# Nanobody replacements at a charged loop of a bacterial DUF1272 protein

The site on this bacterial DUF1272 domain-containing protein poses a mixed chemical problem. Arginines and glutamates alternate along a loop that continues into a largely nonpolar patch of cysteine, alanine, tryptophan and proline. A binder has to cover that patch while accommodating charges of both signs close by.

Target sequence: MALEMRERCQRCAWPLGPDDDAAYVCSYESTFCATCANELNGICTDCSGELVRRPRRVRKSSGAETPSQA

Starting nanobody (VHH), 126 residues: EVQLVESGGGLVQPGGSLRLSCAASGRTSSILIMAWFRQAPGQEREFVAGIYIRHDEPLYADSVRGRFTNSRDNSKNTLYLQMNSLRAEDTAVYYCAALTTPYYSDELDASYFDYWGQGTLVTVSS

Folding the sequences together gives this model.
């Protein structure tokens, strides 16, 4: 199972691409932008647990594959 | 419930300007994105411009960037679309739409928007 890379803040719909360095998640993968995470004082509205910075997802295809898409 | 009422459509010459308005009423605090879509005959509705309400940040389709400007009057819950340098290909029915339910893809497809106005026709013709 892999971390679900939700592409929008669930509170304000702000876009959060998988390589975005300012997305925040709780342990259940509820996902927030930095602005909303700060306004929530780092506390998830769904589970009341902590919000932590989501790891960025980079492509793992470093072999002889086609170039990464934009 | 959210109600959206567009106004400002009409006939304009190429190179001309027009300003559309969308007045929102009802549960407007639930709106996350307000946007303009347009539909030409035989085409699907396409995203034109929008605003992320919480960030107060506009966004634009590539085809209108630099020509169209979103702005908003918070005291009136009104979204404006200033359309400059109009071209024949801008001819369409323009719809105001509101998104109130979060979703997880980065697309701004019409299917994600919960509330729609009735549309206002913009015709760009010499």
């Amino acid at each position: 199972m892999a971390l679900e890379m939700r592409e929008r803040c669930q509170r304000c719909a702000w876009p959060l691409g998988p390589d975005d360095d300012a997305a925040y998640v709780c342990s259940y993968e509820s996902t927030f932008c930095a602005t909303c995470a700060n306004e929530l004082n780092g506390i998830c509205t769904d589970c009341s647990g902590e919000l932590v910075r989501r790891p960025r997802r980079v492509r793992k295809s470093s072999g002889a594959e086609t170039p990464s898409q934009a | 419930e959210v109600q959206l009422v567009e106004s400002g459509g009409g006939l304009v010459q190429p190179g001309g300007s027009l300003r559309l308005s969308c007045a929102a009423s009802g549960r407007t605090s639930s709106i996350l994105i307000m946007a303009w879509f347009r539909q030409a005959p035989g085409q699907e509705r396409e995203f034109v411009a929008g605003i992320y309400i919480r960030h107060d940040e506009p966004l634009y389709a590539d085809s209108v960037r630099g020509r169209f400007t979103n702005s908003r009057d918070n005291s009136k819950n009104t979204l404006y679309l200033q359309m400059n340098s109009l071209r024949a290909e801008d001819t369409a029915v323009y719809y105001c739409a509101a998104l109130t339910t979060p979703y997880y893809s980065d697309e701004l497809d019409a299917s994600y928007f919960d509330y729609w106005g009735q549309g206002t026709l913009v015709t760009v013709s010499s």

Residues are numbered sequentially along each chain, with no antibody numbering scheme. All structures and changes in binding are computational predictions, and none is confirmed by measurement.

In the starting model, the binder's Leu32 and Ile33 in CDR1 meet target Ala13. CDR2 covers the target from Cys12 to Pro15 and reaches Glu39 on a helix. CDR3 runs along target Arg6, Glu7 and Arg8, held partly by backbone hydrogen bonds. Each step is made on the baseline, the best design so far, and compared with it.

## Step 1: R54H

Predicted binding with R54H worsens. In the baseline, the binder's Arg54 in CDR2 touches target Cys12 and forms a salt bridge with Glu39, although it also lies near the like-charged Arg11. Histidine is shorter and mostly neutral, so it would give up both the attraction and the repulsion. The variant has no reliable pose, which leaves that trade unresolved, and the baseline stands.

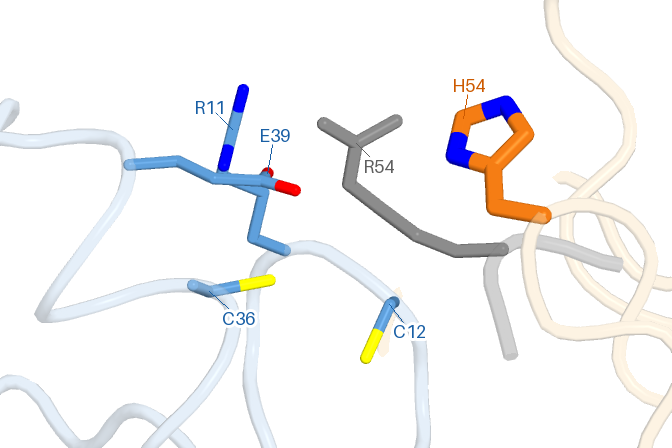
R54H, laid onto the earlier design's pose, near target Arg11, Cys12, Cys36 and Glu39, with the old side chain gray, the new one orange and target residues blue. Each close-up shows one of several predicted models, with close polar atoms joined by dashes; the text counts only contacts that most of the models share.

## Step 2: E57D

With E57D, the nanobody is expected to bind more weakly than the baseline. Its Glu57 in CDR2 rests against target Trp14. Aspartate keeps the charge but is one methylene shorter, so it may offer the indole less surface. The variant cannot be placed with confidence, so this remains an inference. Glu57 stays.

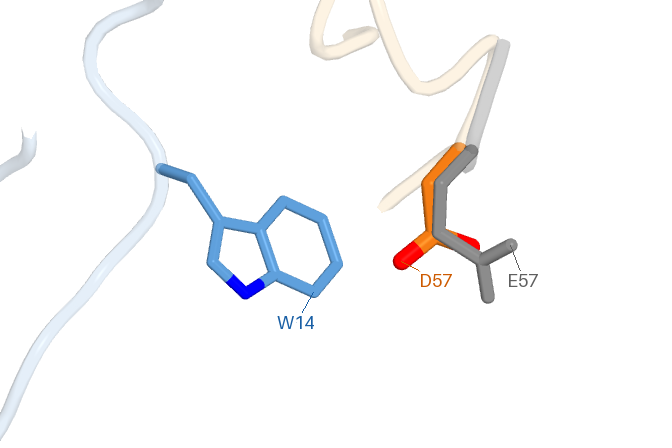
E57D beside target Trp14.

## Step 3: Y103W and Y104F

The predicted change in binding for Y103W with Y104F is a decrease. In CDR3, the binder's Tyr103 lies against target Arg8 and hydrogen bonds to it, while Tyr104 contacts Arg6 and pairs its backbone with that of Glu7. The replacements keep both positions aromatic, but remove the hydroxyls and enlarge one ring. No dependable pose emerges, and neither replacement can be singled out. Both are dropped.

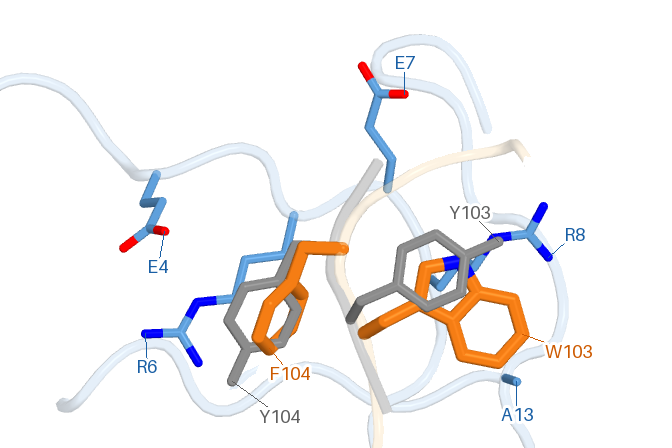
Y103W and Y104F with target Glu4, Arg6, Glu7, Arg8 and Ala13.

## Step 4: L32G

Modelled binding with L32G declines. The binder's Leu32 covers target Cys12 and Ala13, a natural match for an aliphatic side chain. Glycine removes that cover and may loosen CDR1, although the model is too uncertain to show either effect. The baseline keeps leucine.

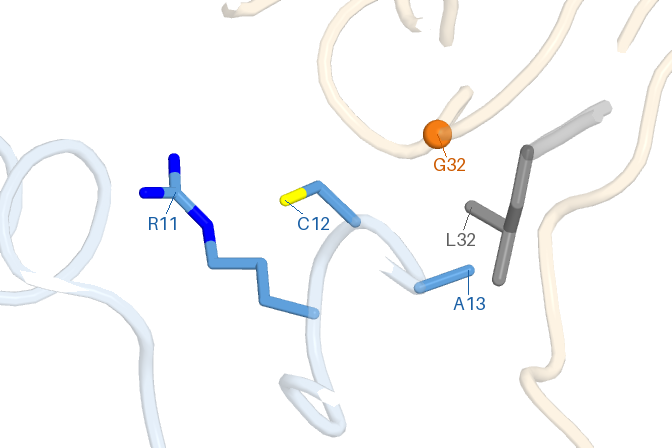
L32G near target Arg11, Cys12 and Ala13.

## Step 5: D106Y

With D106Y, the nanobody is predicted to bind more strongly than the baseline. Its Asp106 in CDR3 sits against target Glu7, putting two negative charges close together. Tyr106 keeps the Glu7 contact and the backbone hydrogen bond to Arg8, and also reaches target Pro15.

The gain plausibly comes from relieving the repulsion and adding an aromatic ring against proline, a favorable pairing. This design becomes the baseline.

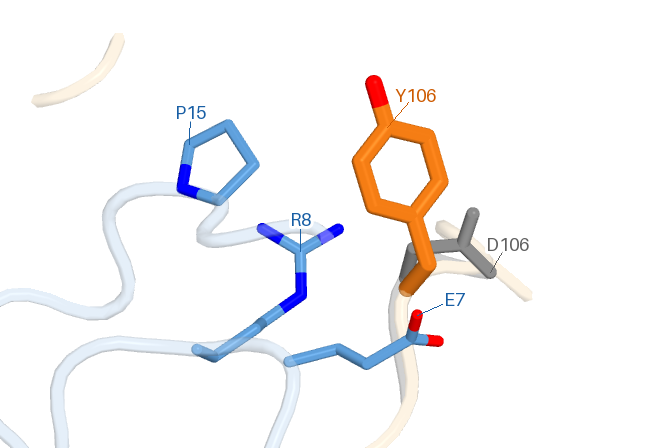
D106Y with target Glu7, Arg8 and Pro15.

## Step 6: Y52W and Y103H

The computed effect of Y52W with Y103H is a large decrease in binding. The binder's Tyr52 in CDR2 spans target Ala13, Trp14 and Pro15 and hydrogen bonds to Arg8, which is also the partner of binder Tyr103. Tryptophan is bulkier and histidine smaller, so both bonds to Arg8 may be disturbed at once. Without a trustworthy pose, the loss cannot be divided between them. Neither is retained.

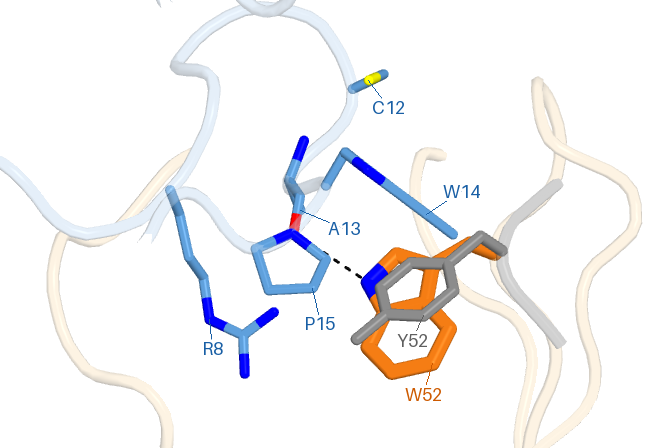
Y52W, one of the two replacements, with target Arg8, Cys12, Ala13, Trp14 and Pro15.

## Step 7: L32V and Y106K

Binding with L32V and Y106K is predicted to weaken. The shorter Val32 still touches target Cys12 but loses Ala13, which binder Pro102 now contacts. Lys106 keeps the Glu7 contact and the backbone bond to Arg8, but no longer reaches Pro15.

Lysine might seem a good partner for target Glu7, yet no salt bridge appears. Both positions give up nonpolar contact, and either could account for the result. The baseline is unchanged.

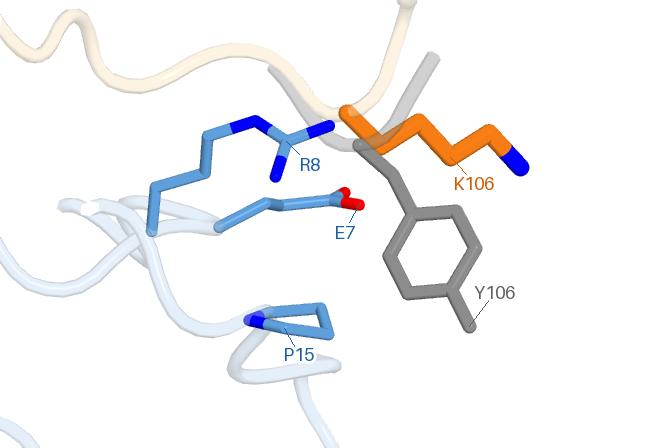
Y106K, one of the two replacements, with target Glu7, Arg8 and Pro15.

## Step 8: Y52R

The Y52R variant is expected to bind far more weakly than the baseline. It exchanges the binder ring that covers target Ala13 to Pro15 for a flexible, positively charged chain. That charge could also be unwelcome near target Arg8, to which the tyrosine hydrogen bonds. The prediction settles on no clear pose to check this against, and Tyr52 stays.

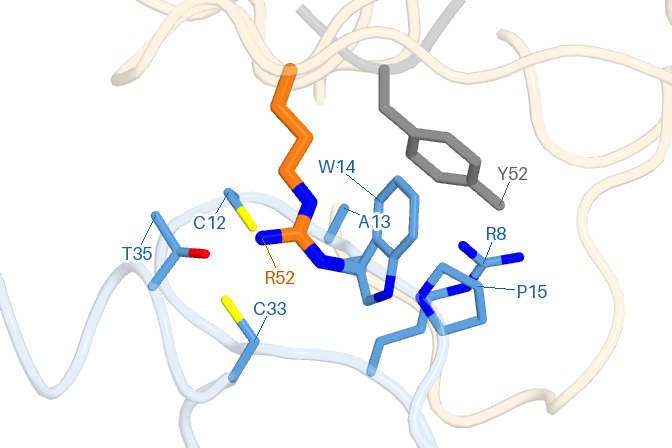
Y52R among target Arg8, Cys12, Ala13, Trp14, Pro15, Cys33 and Thr35.

## Step 9: L32K

The predicted change in binding for L32K is a decrease. Like leucine, the binder's Lys32 touches target Cys12 and Ala13. It adds contact with Arg11 and a hydrogen bond to that residue's backbone.

These contacts do not explain the decline. One possibility is the cost of bringing more positive charge to target Arg11, which already has binder Arg54 nearby. The replacement is not carried forward.

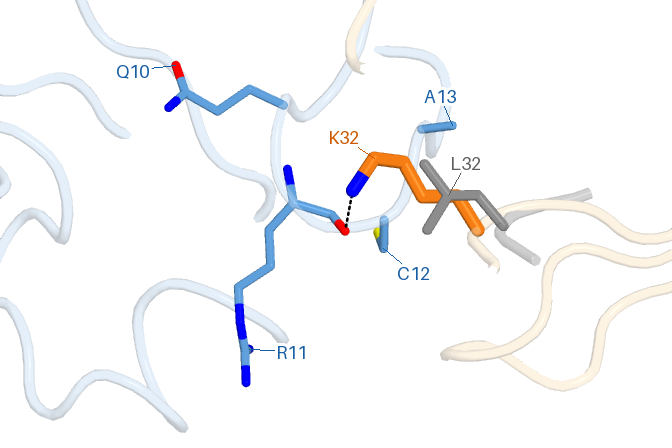
L32K with target Gln10, Arg11, Cys12 and Ala13.

## Step 10: Y52K and Y104K

Computed binding with Y52K and Y104K worsens sharply. In this baseline, the binder's Tyr104 hydrogen bonds to target Arg6 as well as lying against it, and Tyr52 is bonded to Arg8. Each lysine therefore removes a ring and puts a positive charge near a target arginine. That is a plausible cost at both positions, but the pose is uncertain and their effects cannot be separated. Both tyrosines remain.

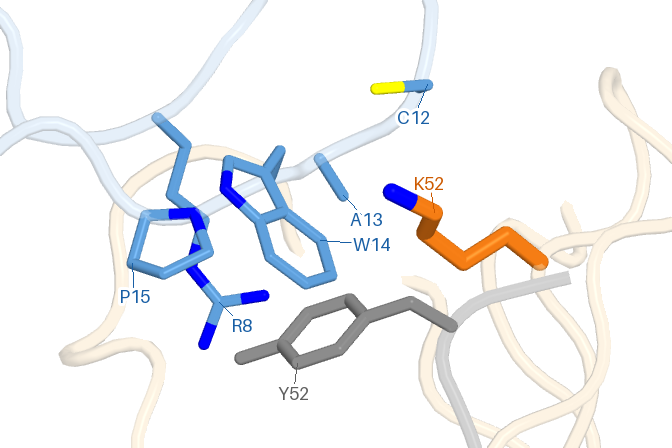
Y52K, one of the two replacements, with target Arg8, Cys12, Ala13, Trp14 and Pro15.

## Step 11: Y52F

With Y52F, the nanobody is modelled as binding more weakly than the baseline. Its Phe52 still covers target Ala13, Trp14 and Pro15, but the hydrogen bond to Arg8 is gone. A new contact between binder Tyr106 and target Gly17 does not make up for it.

Because only the hydroxyl is removed, this is good evidence that the hydroxyl contributes, probably through that bond. The baseline keeps tyrosine.

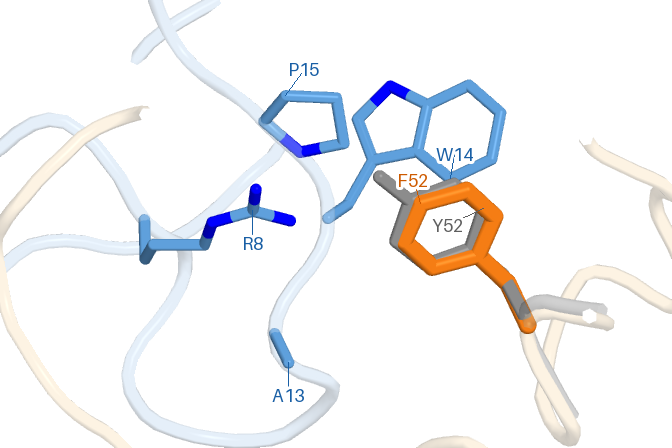
Y52F with target Arg8, Ala13, Trp14 and Pro15.

## Step 12: Y52H

The expected change in binding for Y52H is a large decrease, and histidine is not adopted. It is aromatic and can hydrogen bond, but is smaller and more polar than the binder's Tyr52. It may be unable to cover target Ala13 to Pro15 and reach Arg8 as well.

No reliable pose is available. Still, among the single replacements here, phenylalanine costs least, which suggests that the six-membered ring matters in addition to the hydroxyl.

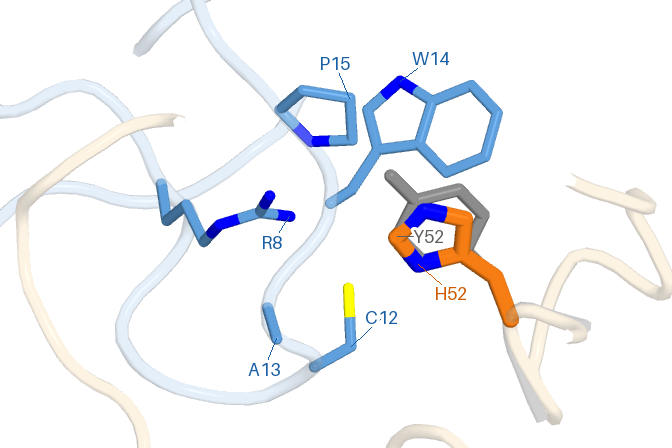
Y52H with target Arg8, Cys12, Ala13, Trp14 and Pro15.

## Step 13: R54H

Predicted binding with R54H improves. The binder's His54 keeps the contact with target Cys12 and forms a hydrogen bond to Glu39 in place of the salt bridge. The like-charge pairing with target Arg11 disappears.

The same replacement is unfavorable in step 1, and the only sequence difference is D106Y. Perhaps Tyr106 steadies the complex enough that the salt bridge can be spared and relief of the repulsion pays off. The design with both replacements becomes the baseline.

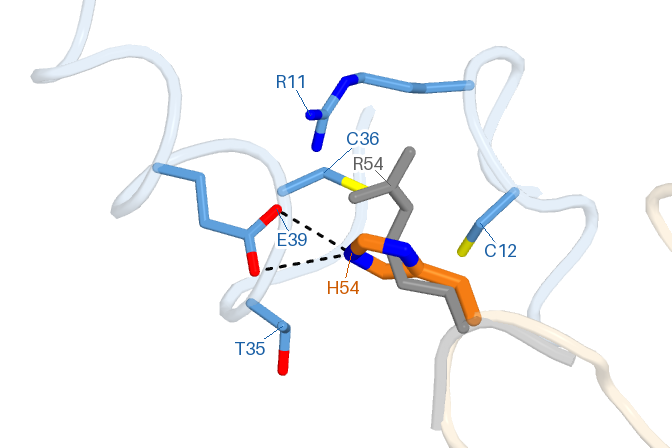
R54H with target Arg11, Cys12, Thr35, Cys36 and Glu39.

## Step 14: Y103P and Y104F

With Y103P and Y104F, the nanobody is predicted to bind far more weakly than the baseline. Its Pro103 touches target Arg8 without tyrosine's hydrogen bond. Phe104 loses the hydrogen bond to Arg6, keeps its contact there and its backbone pairing with Glu7, and also touches Glu4.

Elsewhere, binder Pro102 gains target Ala13 and Tyr106 gains a backbone bond to Glu7. The lost bonds to the arginines may outweigh these gains, but neither replacement is isolated. The pair is set aside.

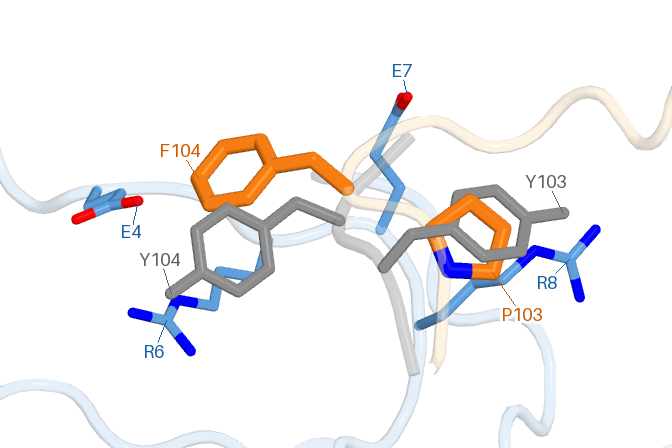
Y103P and Y104F with target Glu4, Arg6, Glu7 and Arg8.

## Step 15: L32K and Y103P

The computed change in binding for L32K with Y103P is an increase. The binder's Lys32 hydrogen bonds to the backbone of target Arg11 and lies along Arg11 and Cys12. It gives up leucine's contact with Ala13, which binder Pro102 picks up. Pro103 touches Arg8 without a hydrogen bond, and Tyr104 loses its bond to Arg6.

Lysine may be better tolerated than in step 9 because binder Arg54 is gone, and proline may stiffen CDR3 usefully. Neither is tested alone on this baseline, so the credit belongs to the pair. The bonds to the arginines lost in step 14 are lost here too, so they cannot by themselves explain that large decline. Both replacements enter the baseline.

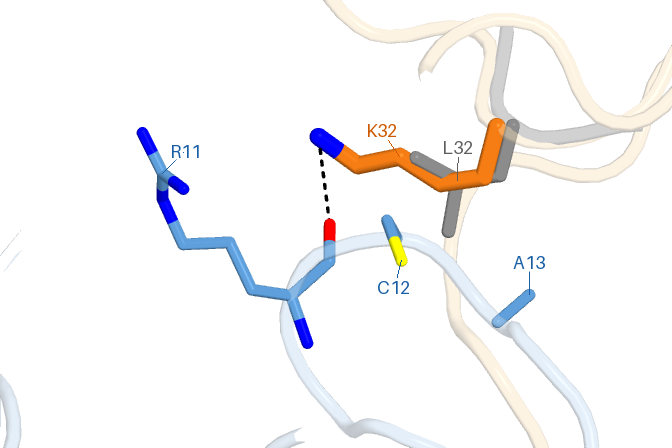
L32K, one of the two replacements, with target Arg11, Cys12 and Ala13.

## Step 16: Y104W

Modelled binding with Y104W holds about level. Like the tyrosine, the binder's Trp104 rests against target Glu4 and Arg6 and pairs its backbone with Glu7. The larger ring finds no new partner, and the backbone pairing needs no particular side chain, which may explain the tie. The baseline retains Tyr104.

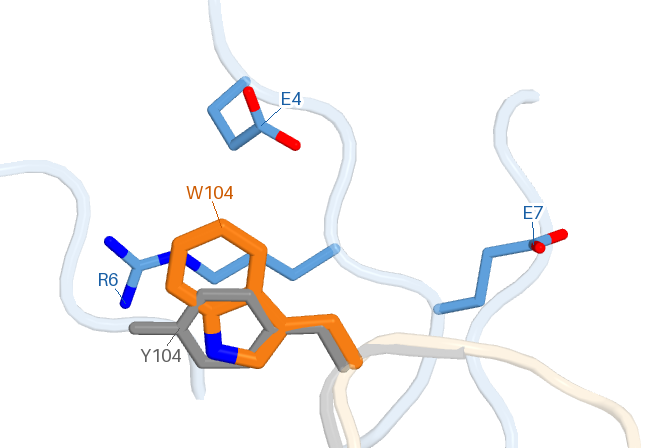
Y104W with target Glu4, Arg6 and Glu7.

## Step 17: L108F

The L108F variant is expected to bind far more weakly than the baseline. The binder's Leu108 in CDR3 sits against target Arg8, whereas Phe108 only grazes it. The rigid ring may fit poorly or disturb the loop around Arg8, though the contacts alone do not account for so large a loss. Leucine stays.

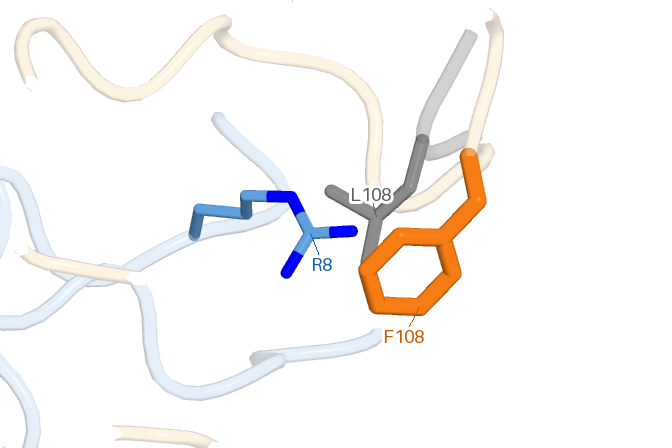
L108F beside target Arg8.

## The resulting design

The best design is the baseline from step 15, carrying L32K, R54H, Y103P and D106Y. It is predicted to bind far better than the starting nanobody, with moderate confidence in the modelled interface.

Final sequence: EVQLVESGGGLVQPGGSLRLSCAASGRTSSIKIMAWFRQAPGQEREFVAGIYIHHDEPLYADSVRGRFTNSRDNSKNTLYLQMNSLRAEDTAVYYCAALTTPPYSYELDASYFDYWGQGTLVTVSS

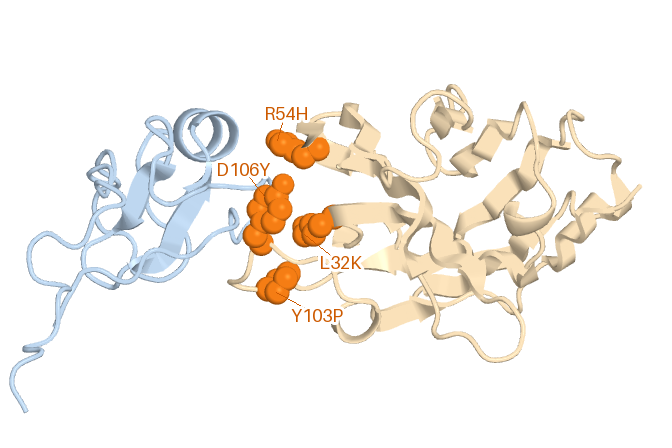
The whole final complex, with the target pale blue, the binder pale orange and the side chains that differ from the start as orange spheres.

## What this target wants from a binder

The predictions favor a binder that surrounds target Arg8 and covers the stretch from Cys12 to Pro15. Binder Tyr52 does both, and is best kept for its ring and its hydroxyl. Ile33 and Pro102 cover target Ala13, while His55 and Glu57 meet Trp14. Of those four, only Glu57 is varied, and it is preferred to aspartate.

In CDR3, the models favor backbone hydrogen bonds from positions 104 to 106 to target Glu7 and Arg8. They prefer tyrosine at 106, reaching target Pro15, accept tyrosine or tryptophan at 104, and prefer leucine to phenylalanine at 108.

Near target Arg11, the preferences depend on context. Histidine at binder position 54, bonded to target Glu39, is favored once Tyr106 is present. Lysine at 32 is favored only in the design that also has His54 and Pro103.

The predictions argue against replacing Tyr52, stripping the side chain from position 32 and leaving an acidic residue at 106 beside target Glu7. They also suggest that crowding positive charge around the target's arginines is best avoided.